# Substitutions in a nanobody against the ZU5 domain of SH3 domain-binding protein 4

Target, the ZU5 domain of human SH3 domain-binding protein 4: TNIVCKLDSSGGAVQLPDTSISIHVPEGHVAPGETQQISMKALLDPPLELNSDRSCSISPVLEVKLSNLEVKTSIILEMKVSAEIKNDLFSKSTVGLQCLRSDSKEGPYVSVPLNCSCGDTVQAQLHNLEPCMYVAVV

Starting nanobody: EVQLVESGGGLVQPGGSLTLSCAASGFTDSIIIEAWYRQAPGKKRELVAFISRSGNPLYMDSVKGRFTISRDNAKNSVYLQMNSLRAEDTAVYYCAATTTTNPRYSWGQGTLVTVSS

Modelled complex:
């Protein structure tokens, strides 16, 4: 699925249809009179690197593009992950949710700081806004 | 169209507490109230607290530990519990919401909080 949405300096929120993936954009992220176009697309084929004996992808790879890169605030990405992960391969001691970012689908993927990883949800404040890929892993 | 009504503001002494409420009316779409902003005199409006659709909060650093945002889905309302208030918290507080069909924020009229001895 995908979505393209236009926002202005008053901010807002964009949700990828039929998913629990959203981007929230504060007021003032662009200068008054400027616009922002946000594009999100879910990609189905995660790279093999993300599914190893040390990690497993638990969300689609999310492609994010912004038309205006002169952003003045961080923006908030939130992804809900499968509840089955709580009861699966990684429940032995601790299951660490991570959000990874990459400049391309093929990687390299690098952890981004999470604001919250409560239950089945990851939430991150994003500061590098060039076109990129995000994925949730355990 | 979405109408947001903030309430609960008032005059309070430093160290005191207030609870702000935001309720939505106007009923053509599902309404998601997700943030409190504030605007102090002579300053730009700034994000104070955000609560995601999954209920996960985010706070600006200066209020972390003192303020708590929460949502009551049954009442379609969002609250801001403000404790240990300081003079610097004096501002008009606004809530912000979106709908499933309109990604741009709608804003309320604001409720004034004055922290003063």
């Amino acid at each position: 699925t995908n979505i393209v949405c236009k926002l202005d300096s008053s901010g807002g929120a964009v949700q990828l249809p039929d998913t629990s993936i959203s981007i929230h954009v504060p007021e003032g992220h662009v200068a008054p009179g400027e616009t922002q176009q946000i594009s999100m697309k879910a990609l189905l084929d995660p790279p093999l690197e993300l599914n190893s004996d040390r990690s497993c992808s638990i969300s689609p790879v999310l492609e994010v593009k912004l038309s205006n890169l002169e952003v003045k605030t961080s923006i908030i990405l939130e992804m809900k992950v499968s509840a089955e992960i709580k009861n699966d391969l990684f429940s032995k001691s601790t299951v660490g949710l991570q959000c990874l970012r990459s400049d391309s689908k093929e990687g390299p993927y690098v952890s981004v700081p999470l604001n919250c990883s409560c239950g089945d949800t990851v939430q991150a404040q994003l500061h590098n806004l060039e076109p990129c890929m995000y994925v949730a892993v355990v | 169209e979405v109408q947001l009504v903030e309430s609960g503001g008032g005059l309070v002494q430093p160290g005191g507490s207030l609870t702000l409420s935001c309720a939505a009316s106007g009923f053509t779409d599902s309404i998601i109230i997700e943030a409190w902003y504030r605007q102090a005199p002579g300053k730009k409006r700034e994000l104070v607290a955000f609560i995601s659709r999954s209920g996960n909060p985010l706070y600006m650093d200066s209020v972390k530990g003192r303020f708590t945002i929460s949502r009551d889905n049954a009442k379609n309302s969002v609250y801001l519990q403000m404790n240990s208030l300081r003079a610097e918290d004096t501002a008009v507080y606004y809530c912000a919401a979106t709908t499933t069909t309109n990604p741009r924020y709608s804003w309320g009229q604001g409720t004034l909080v004055t922290v003063s001895s």

The site lies mostly on target strands. The nanobody's CDR3 pairs its backbone with target Gly11 and Ala13 and reaches Asp8, while CDR1 meets target His24. CDR2 covers the target surface around Ile76, Glu78 and Gln123, and framework residues surround target Glu27. Numbering is sequential along each chain and follows no antibody scheme.

All structures and outcomes here are computed predictions, and none has been tested by experiment. Each variant is built on the best design so far, the incumbent, and compared with it.

## S52K/Y105S

S52K/Y105S is predicted to impair binding severely. In the starting design, CDR2 Ser52 hydrogen-bonds to target Glu78, and CDR3 Tyr105 lies against target Gly11 and Gly12. The variant cannot be placed reliably on the target. Lysine may be too long for the serine's space, or the tyrosine's packing may be missed, but the effects cannot be separated.

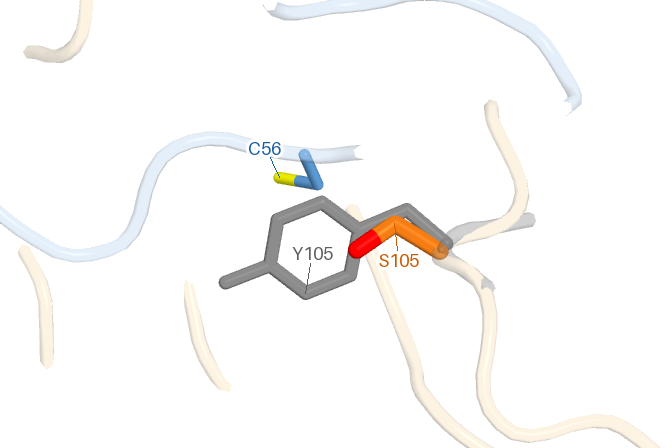
Y105S near target Cys56, with the previous binder overlaid on the new pose, the old side chain gray, the new one orange and the target blue. Each close-up shows one of several predicted models, with close polar atoms joined by dashes; the text counts only contacts that most of the models share.

## T98M/R104H

With T98M/R104H, the modelled interaction gets much weaker. Within CDR3, Thr98 originally rests on target Gly12 and Arg104 forms a salt bridge with target Asp8. No dependable pose emerges for the variant. Crowding by methionine is one possible cause, and loss of charge with a mostly neutral histidine is another.

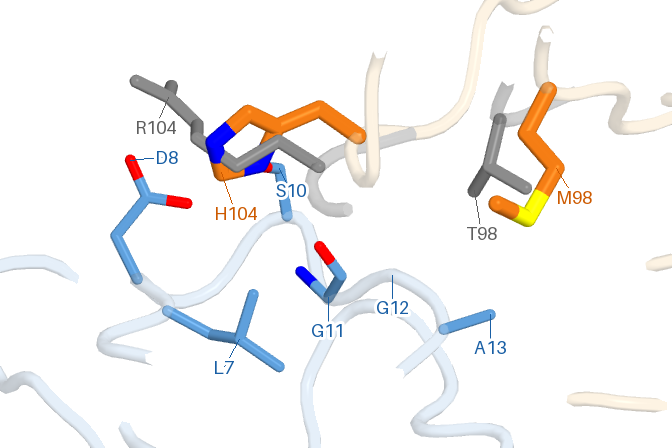
T98M and R104H, with target Asp8, Gly12 and Ala13.

## R53G/N56T

R53G/N56T leaves predicted binding about the same and is not retained. In CDR2, glycine gives up the hydrogen bond from Arg53 to target Gln15. Thr56 keeps the backbone hydrogen bond to target Gln123 and adds packing against that residue and Cys116. Elsewhere, contacts with target Leu7 and Ser10 appear, while framework Arg45 loses its salt bridge to target Glu27, so gains may offset losses.

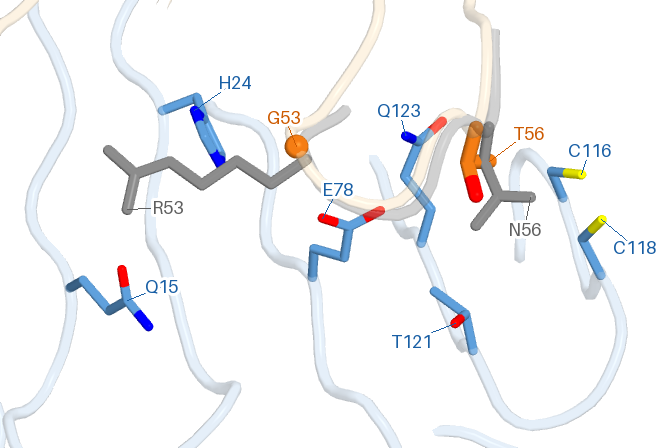
R53G and N56T, with target Gln15, Cys116 and Gln123.

## E34Y/P103T

The E34Y/P103T variant underperforms in silico. It replaces CDR1 Glu34, which hydrogen-bonds to target His24, and CDR3 Pro103, which touches target Cys5 and Leu7 and pairs its backbone with Ala13. The new arrangement is uncertain. Tyrosine may be too bulky, or the loop may need proline's rigidity.

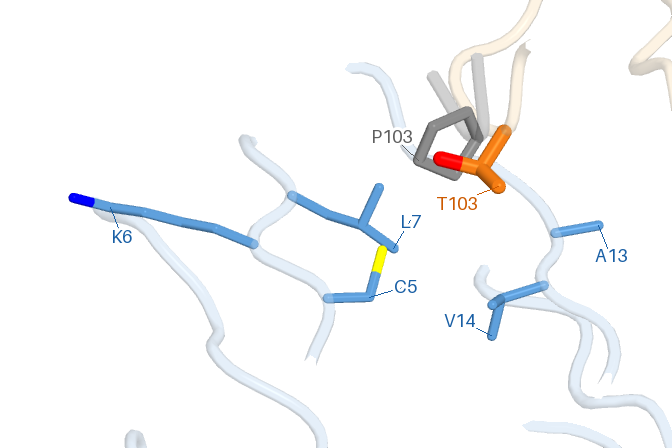
P103T beside target Cys5, Leu7 and Ala13.

## R104M

R104M weakens the modelled interaction. Methionine lies against target Leu7 and Asp8 but cannot reproduce arginine's salt bridge, which suggests that the aspartate's loop prefers a polar neighbor. CDR2 also shifts its contacts toward target Cys116 and Cys118, losing those with Asn115 and Gln123, so the cause may not be purely local.

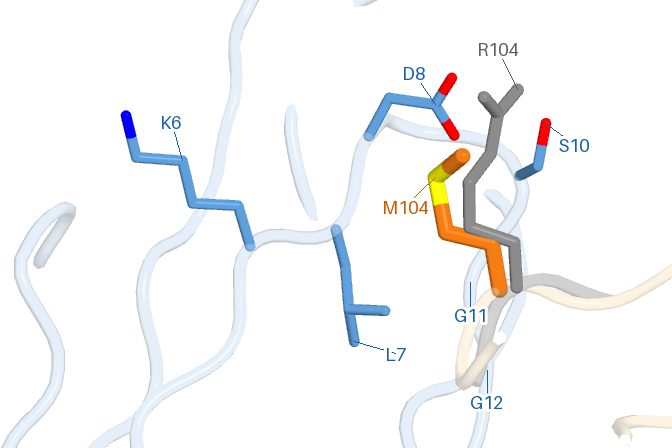
R104M beside target Leu7 and Asp8.

## E34W

E34W is predicted to impair binding. A large indole replaces the CDR1 carboxylate that hydrogen-bonds to target His24, and the nanobody no longer adopts a trustworthy pose. Together with the earlier tyrosine variant, this suggests that position 34 accommodates large aromatics poorly. The starting design remains the incumbent.

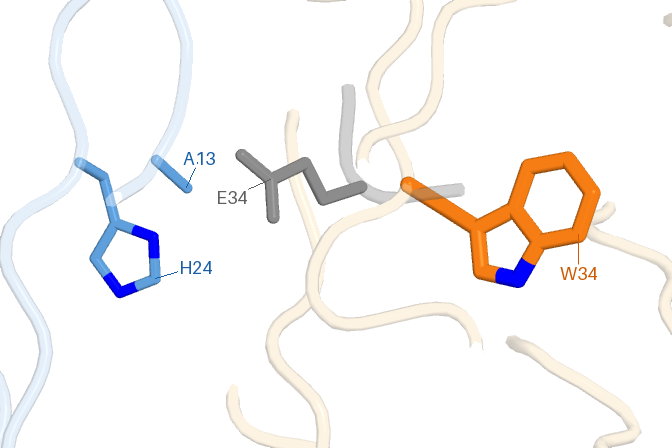
E34W, with target Ala13 and His24.

## L58F

L58F outperforms the starting design in silico by a wide margin and becomes the incumbent. In CDR2, Leu58 contacts target Ile76 and Asn115. Phenylalanine keeps both and extends to target Gln123 and Gln125, although binder Asn56 loses its backbone hydrogen bond to Gln123. The broad ring plausibly covers more of this strand surface, where it can lie against both aliphatic and amide side chains.

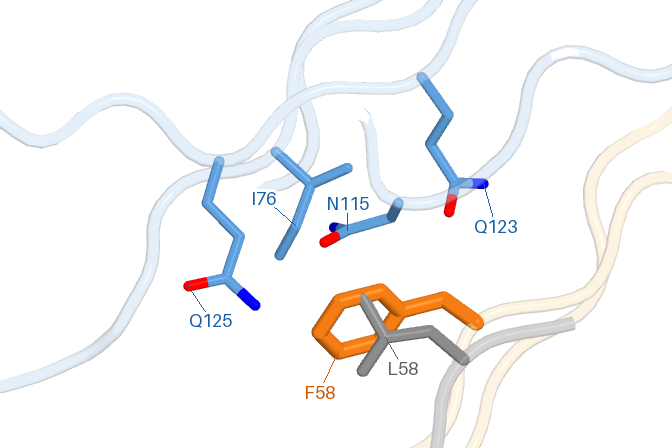
L58F among target Ile76, Asn115, Gln123 and Gln125.

## I33V/T98A

The modelled interaction gets slightly stronger with I33V/T98A, and both substitutions are carried forward. The smaller side chains keep their partners: target Ala13 and His24 for CDR1 Val33, and target Gly12 and Ala13 for CDR3 Ala98. Binder Tyr105 regains a backbone hydrogen bond with target Gly11, while Pro103 loses contact with target Leu7. Reduced bulk may let the loops settle closer, though neither substitution can be credited alone.

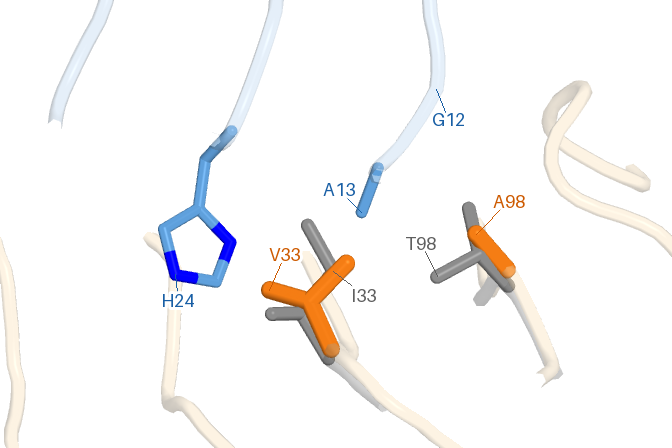
I33V and T98A, with target Gly12, Ala13 and His24.

## I32T/P57Y

I32T/P57Y underperforms the incumbent badly in silico. CDR1 Ile32 lies across target Ala13, Val14 and Gln15, whereas the smaller, polar threonine only grazes that strand. CDR2 position 57 makes marginal contact with target Cys116 and Gln123 as either proline or tyrosine, but nearby Ser54 loses its hold on target Glu78 and Lys80. Lost hydrophobic packing and an altered CDR2 shape could both contribute.

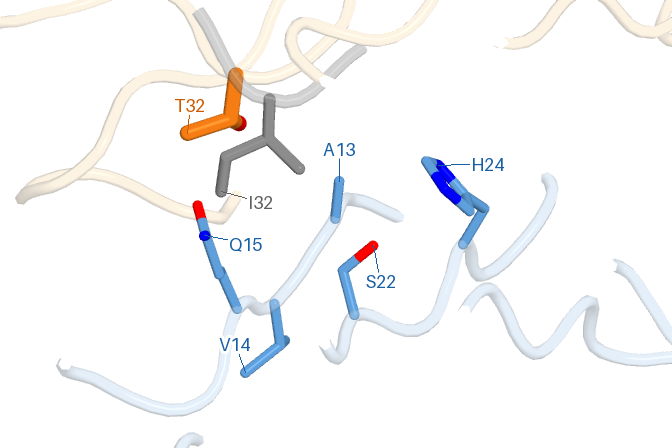
I32T beside target Ala13, Val14 and Gln15.

## R104N

Predicted binding is essentially unchanged by R104N, so the incumbent keeps arginine. Asparagine trades the salt bridge with target Asp8 for a hydrogen bond to its backbone and packing against Leu7. Set beside the methionine result, this suggests that a neutral polar contact can stand in for the charge pair.

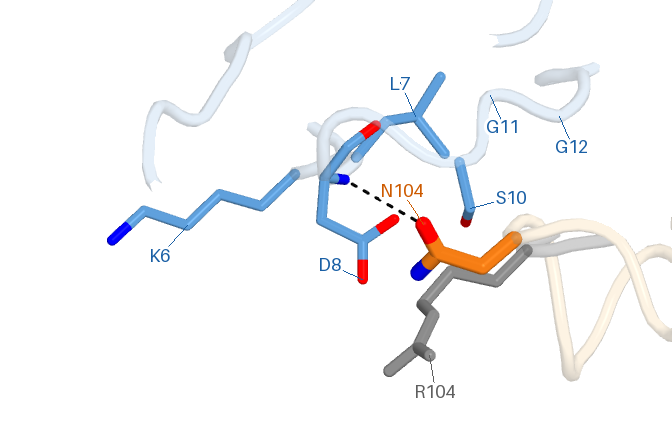
R104N, with target Leu7 and Asp8.

## F58T

F58T performs about as well as the incumbent in silico and is not adopted. The ring's packing against target Ile76, Asn115 and Gln123 gives way to a hydrogen bond from threonine to Gln123. An aromatic residue therefore appears optional at binder position 58, perhaps because this partly polar patch accepts either broad coverage or hydrogen bonding.

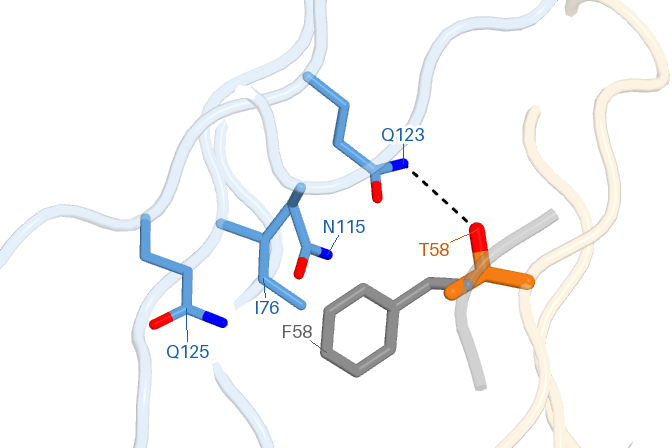
F58T among target Ile76, Asn115, Gln123 and Gln125.

## I32F

I32F is predicted to impair binding slightly. Phenylalanine spans the same target stretch as isoleucine, Ala13 to Gln15. However, binder Val33 loses contact with target Ala13, and binder Ser54 exchanges target Glu78 and Lys80 for a backbone hydrogen bond to Thr121. The ring seems to supply suitable hydrophobic surface at some cost to the surrounding fit.

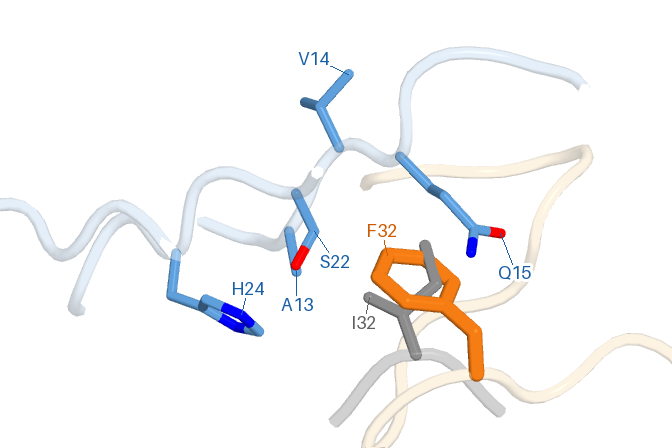
I32F, with target Ala13, Val14 and Gln15.

## R104K/Y105Q

With R104K/Y105Q, the modelled interaction holds steady, and the incumbent stays. Binder Lys104 preserves the salt bridge to target Asp8. Gln105 keeps the tyrosine's backbone pairing with target Gly11 and its packing against Gly11 and Gly12, and adds a hydrogen bond to the backbone of target Ser10. The ring thus looks dispensable when another side chain can cover these glycines.

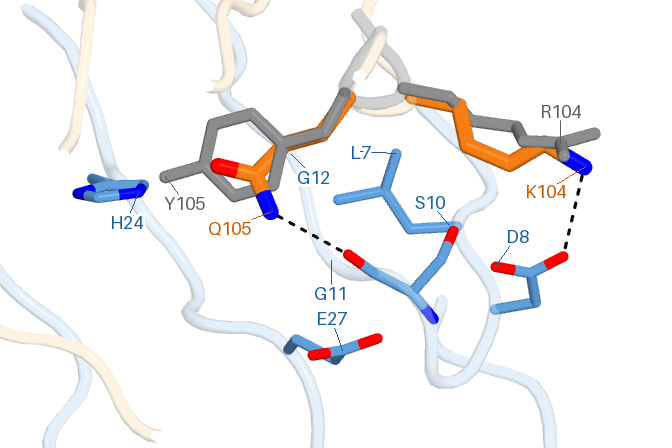
R104K and Y105Q, with target Asp8, Ser10, Gly11 and Gly12.

## I32M

I32M underperforms in silico. Methionine retains contact with target Gln15 but leaves Ala13 and Val14, and binder Ala98 also comes away from target Gly12 and Ala13. A flexible, unbranched chain probably fills this space less well than isoleucine, so hydrophobicity alone seems insufficient.

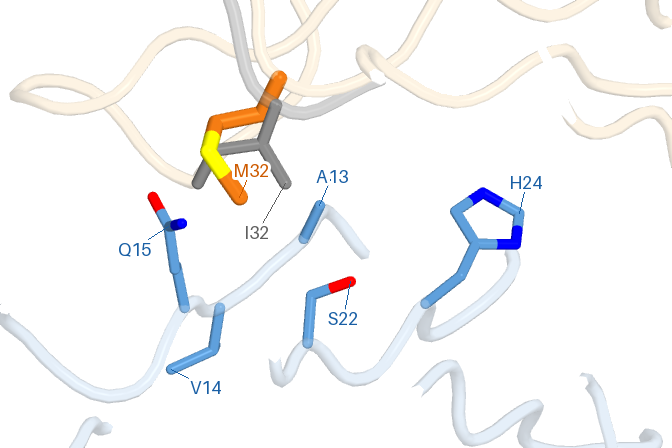
I32M near target Ala13, Val14 and Gln15.

## F58L/A98M

F58L/A98M makes the modelled interaction far weaker. It removes the ring that covers target Ile76, Asn115 and Gln123 and lengthens the side chain facing target Gly12 and Ala13, leaving no reliable pose. Leucine has already fared worse than phenylalanine at binder position 58. Both variants containing Met98 lose a defined pose, which is consistent with crowding, but neither isolates that substitution.

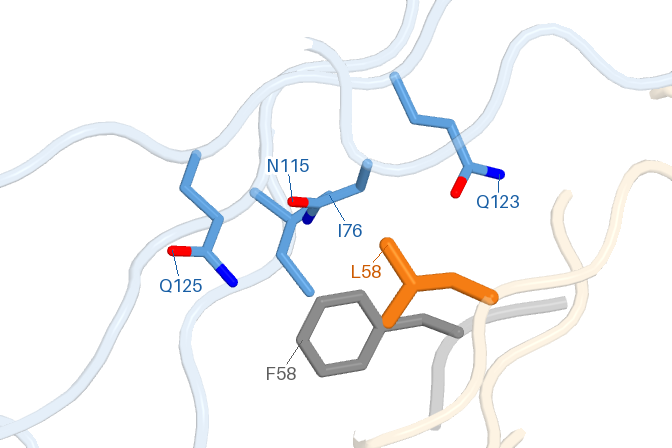
F58L, with target Ile76, Asn115, Gln123 and Gln125.

## N56T/T101R

N56T/T101R is predicted to improve binding slightly, and both substitutions are kept. In CDR2, Asn56 touches target Cys116 and Thr121, whereas threonine sits against Thr121 and Gln123. CDR3 position 101 has no persistent target contact before or after. The visible change is at position 56, but the earlier N56T-containing variant is neutral, and an indirect or electrostatic contribution from Arg101 cannot be excluded.

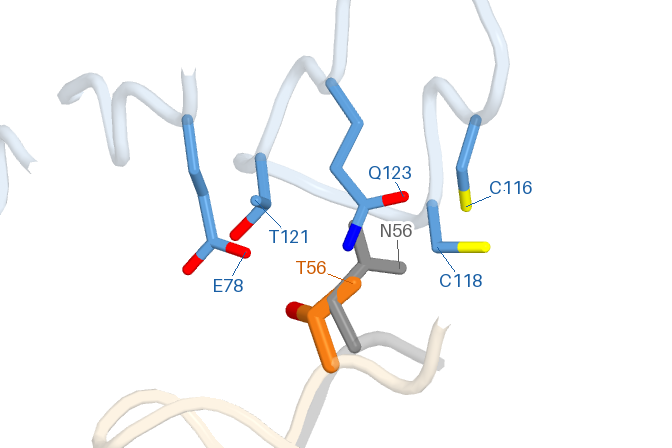
N56T beside target Cys116, Thr121 and Gln123.

## I33V/N56T/L58F/T98A/T101R

The best design overall combines these substitutions. It far outperforms the starting nanobody in silico, although its interface is predicted with only moderate confidence.

Final nanobody: EVQLVESGGGLVQPGGSLTLSCAASGFTDSIIVEAWYRQAPGKKRELVAFISRSGTPFYMDSVKGRFTISRDNAKNSVYLQMNSLRAEDTAVYYCAAATTRNPRYSWGQGTLVTVSS

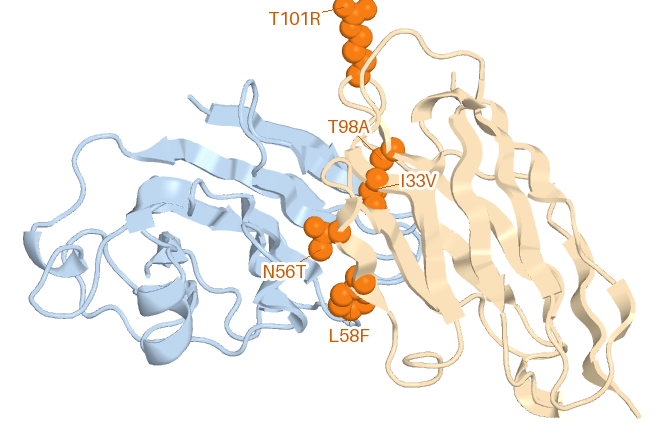
The final complex, with the target pale blue, the binder pale orange and side chains that differ from the start as orange spheres.

## What the predictions favor against this target

The clearest predicted gain comes from phenylalanine in place of leucine at binder position 58, over target Ile76, Asn115 and Gln123. A hydrogen-bonding threonine does about as well there. Along target Gly12 to Gln15, the predictions favor a close nonpolar fit, with isoleucine at binder position 32 and, tentatively, the small Val33 and Ala98 together.

Near target Asp8, binder position 104 does best with a polar partner for the loop, such as arginine, asparagine or, alongside Gln105, lysine. Position 105 can cover the target glycines with tyrosine or glutamine while its backbone pairs with Gly11.

The final model also retains binder Pro103 paired with target Ala13, Ser52 and Ser54 bonded to target Glu78, and Phe50 against target His24 and Ile76. Framework Tyr37, Arg45 and Trp107 enclose target Glu27. None of these binder residues is varied alone, so their importance is inferred mainly from their contacts.

The predictions disfavor methionine at binder positions 32 and 104, tryptophan at 34 and, mildly, phenylalanine at 32. Met98, Thr32, Tyr34, Lys52, Tyr57, Thr103 and Ser105 also warrant caution, although each appears only in paired substitutions that underperform.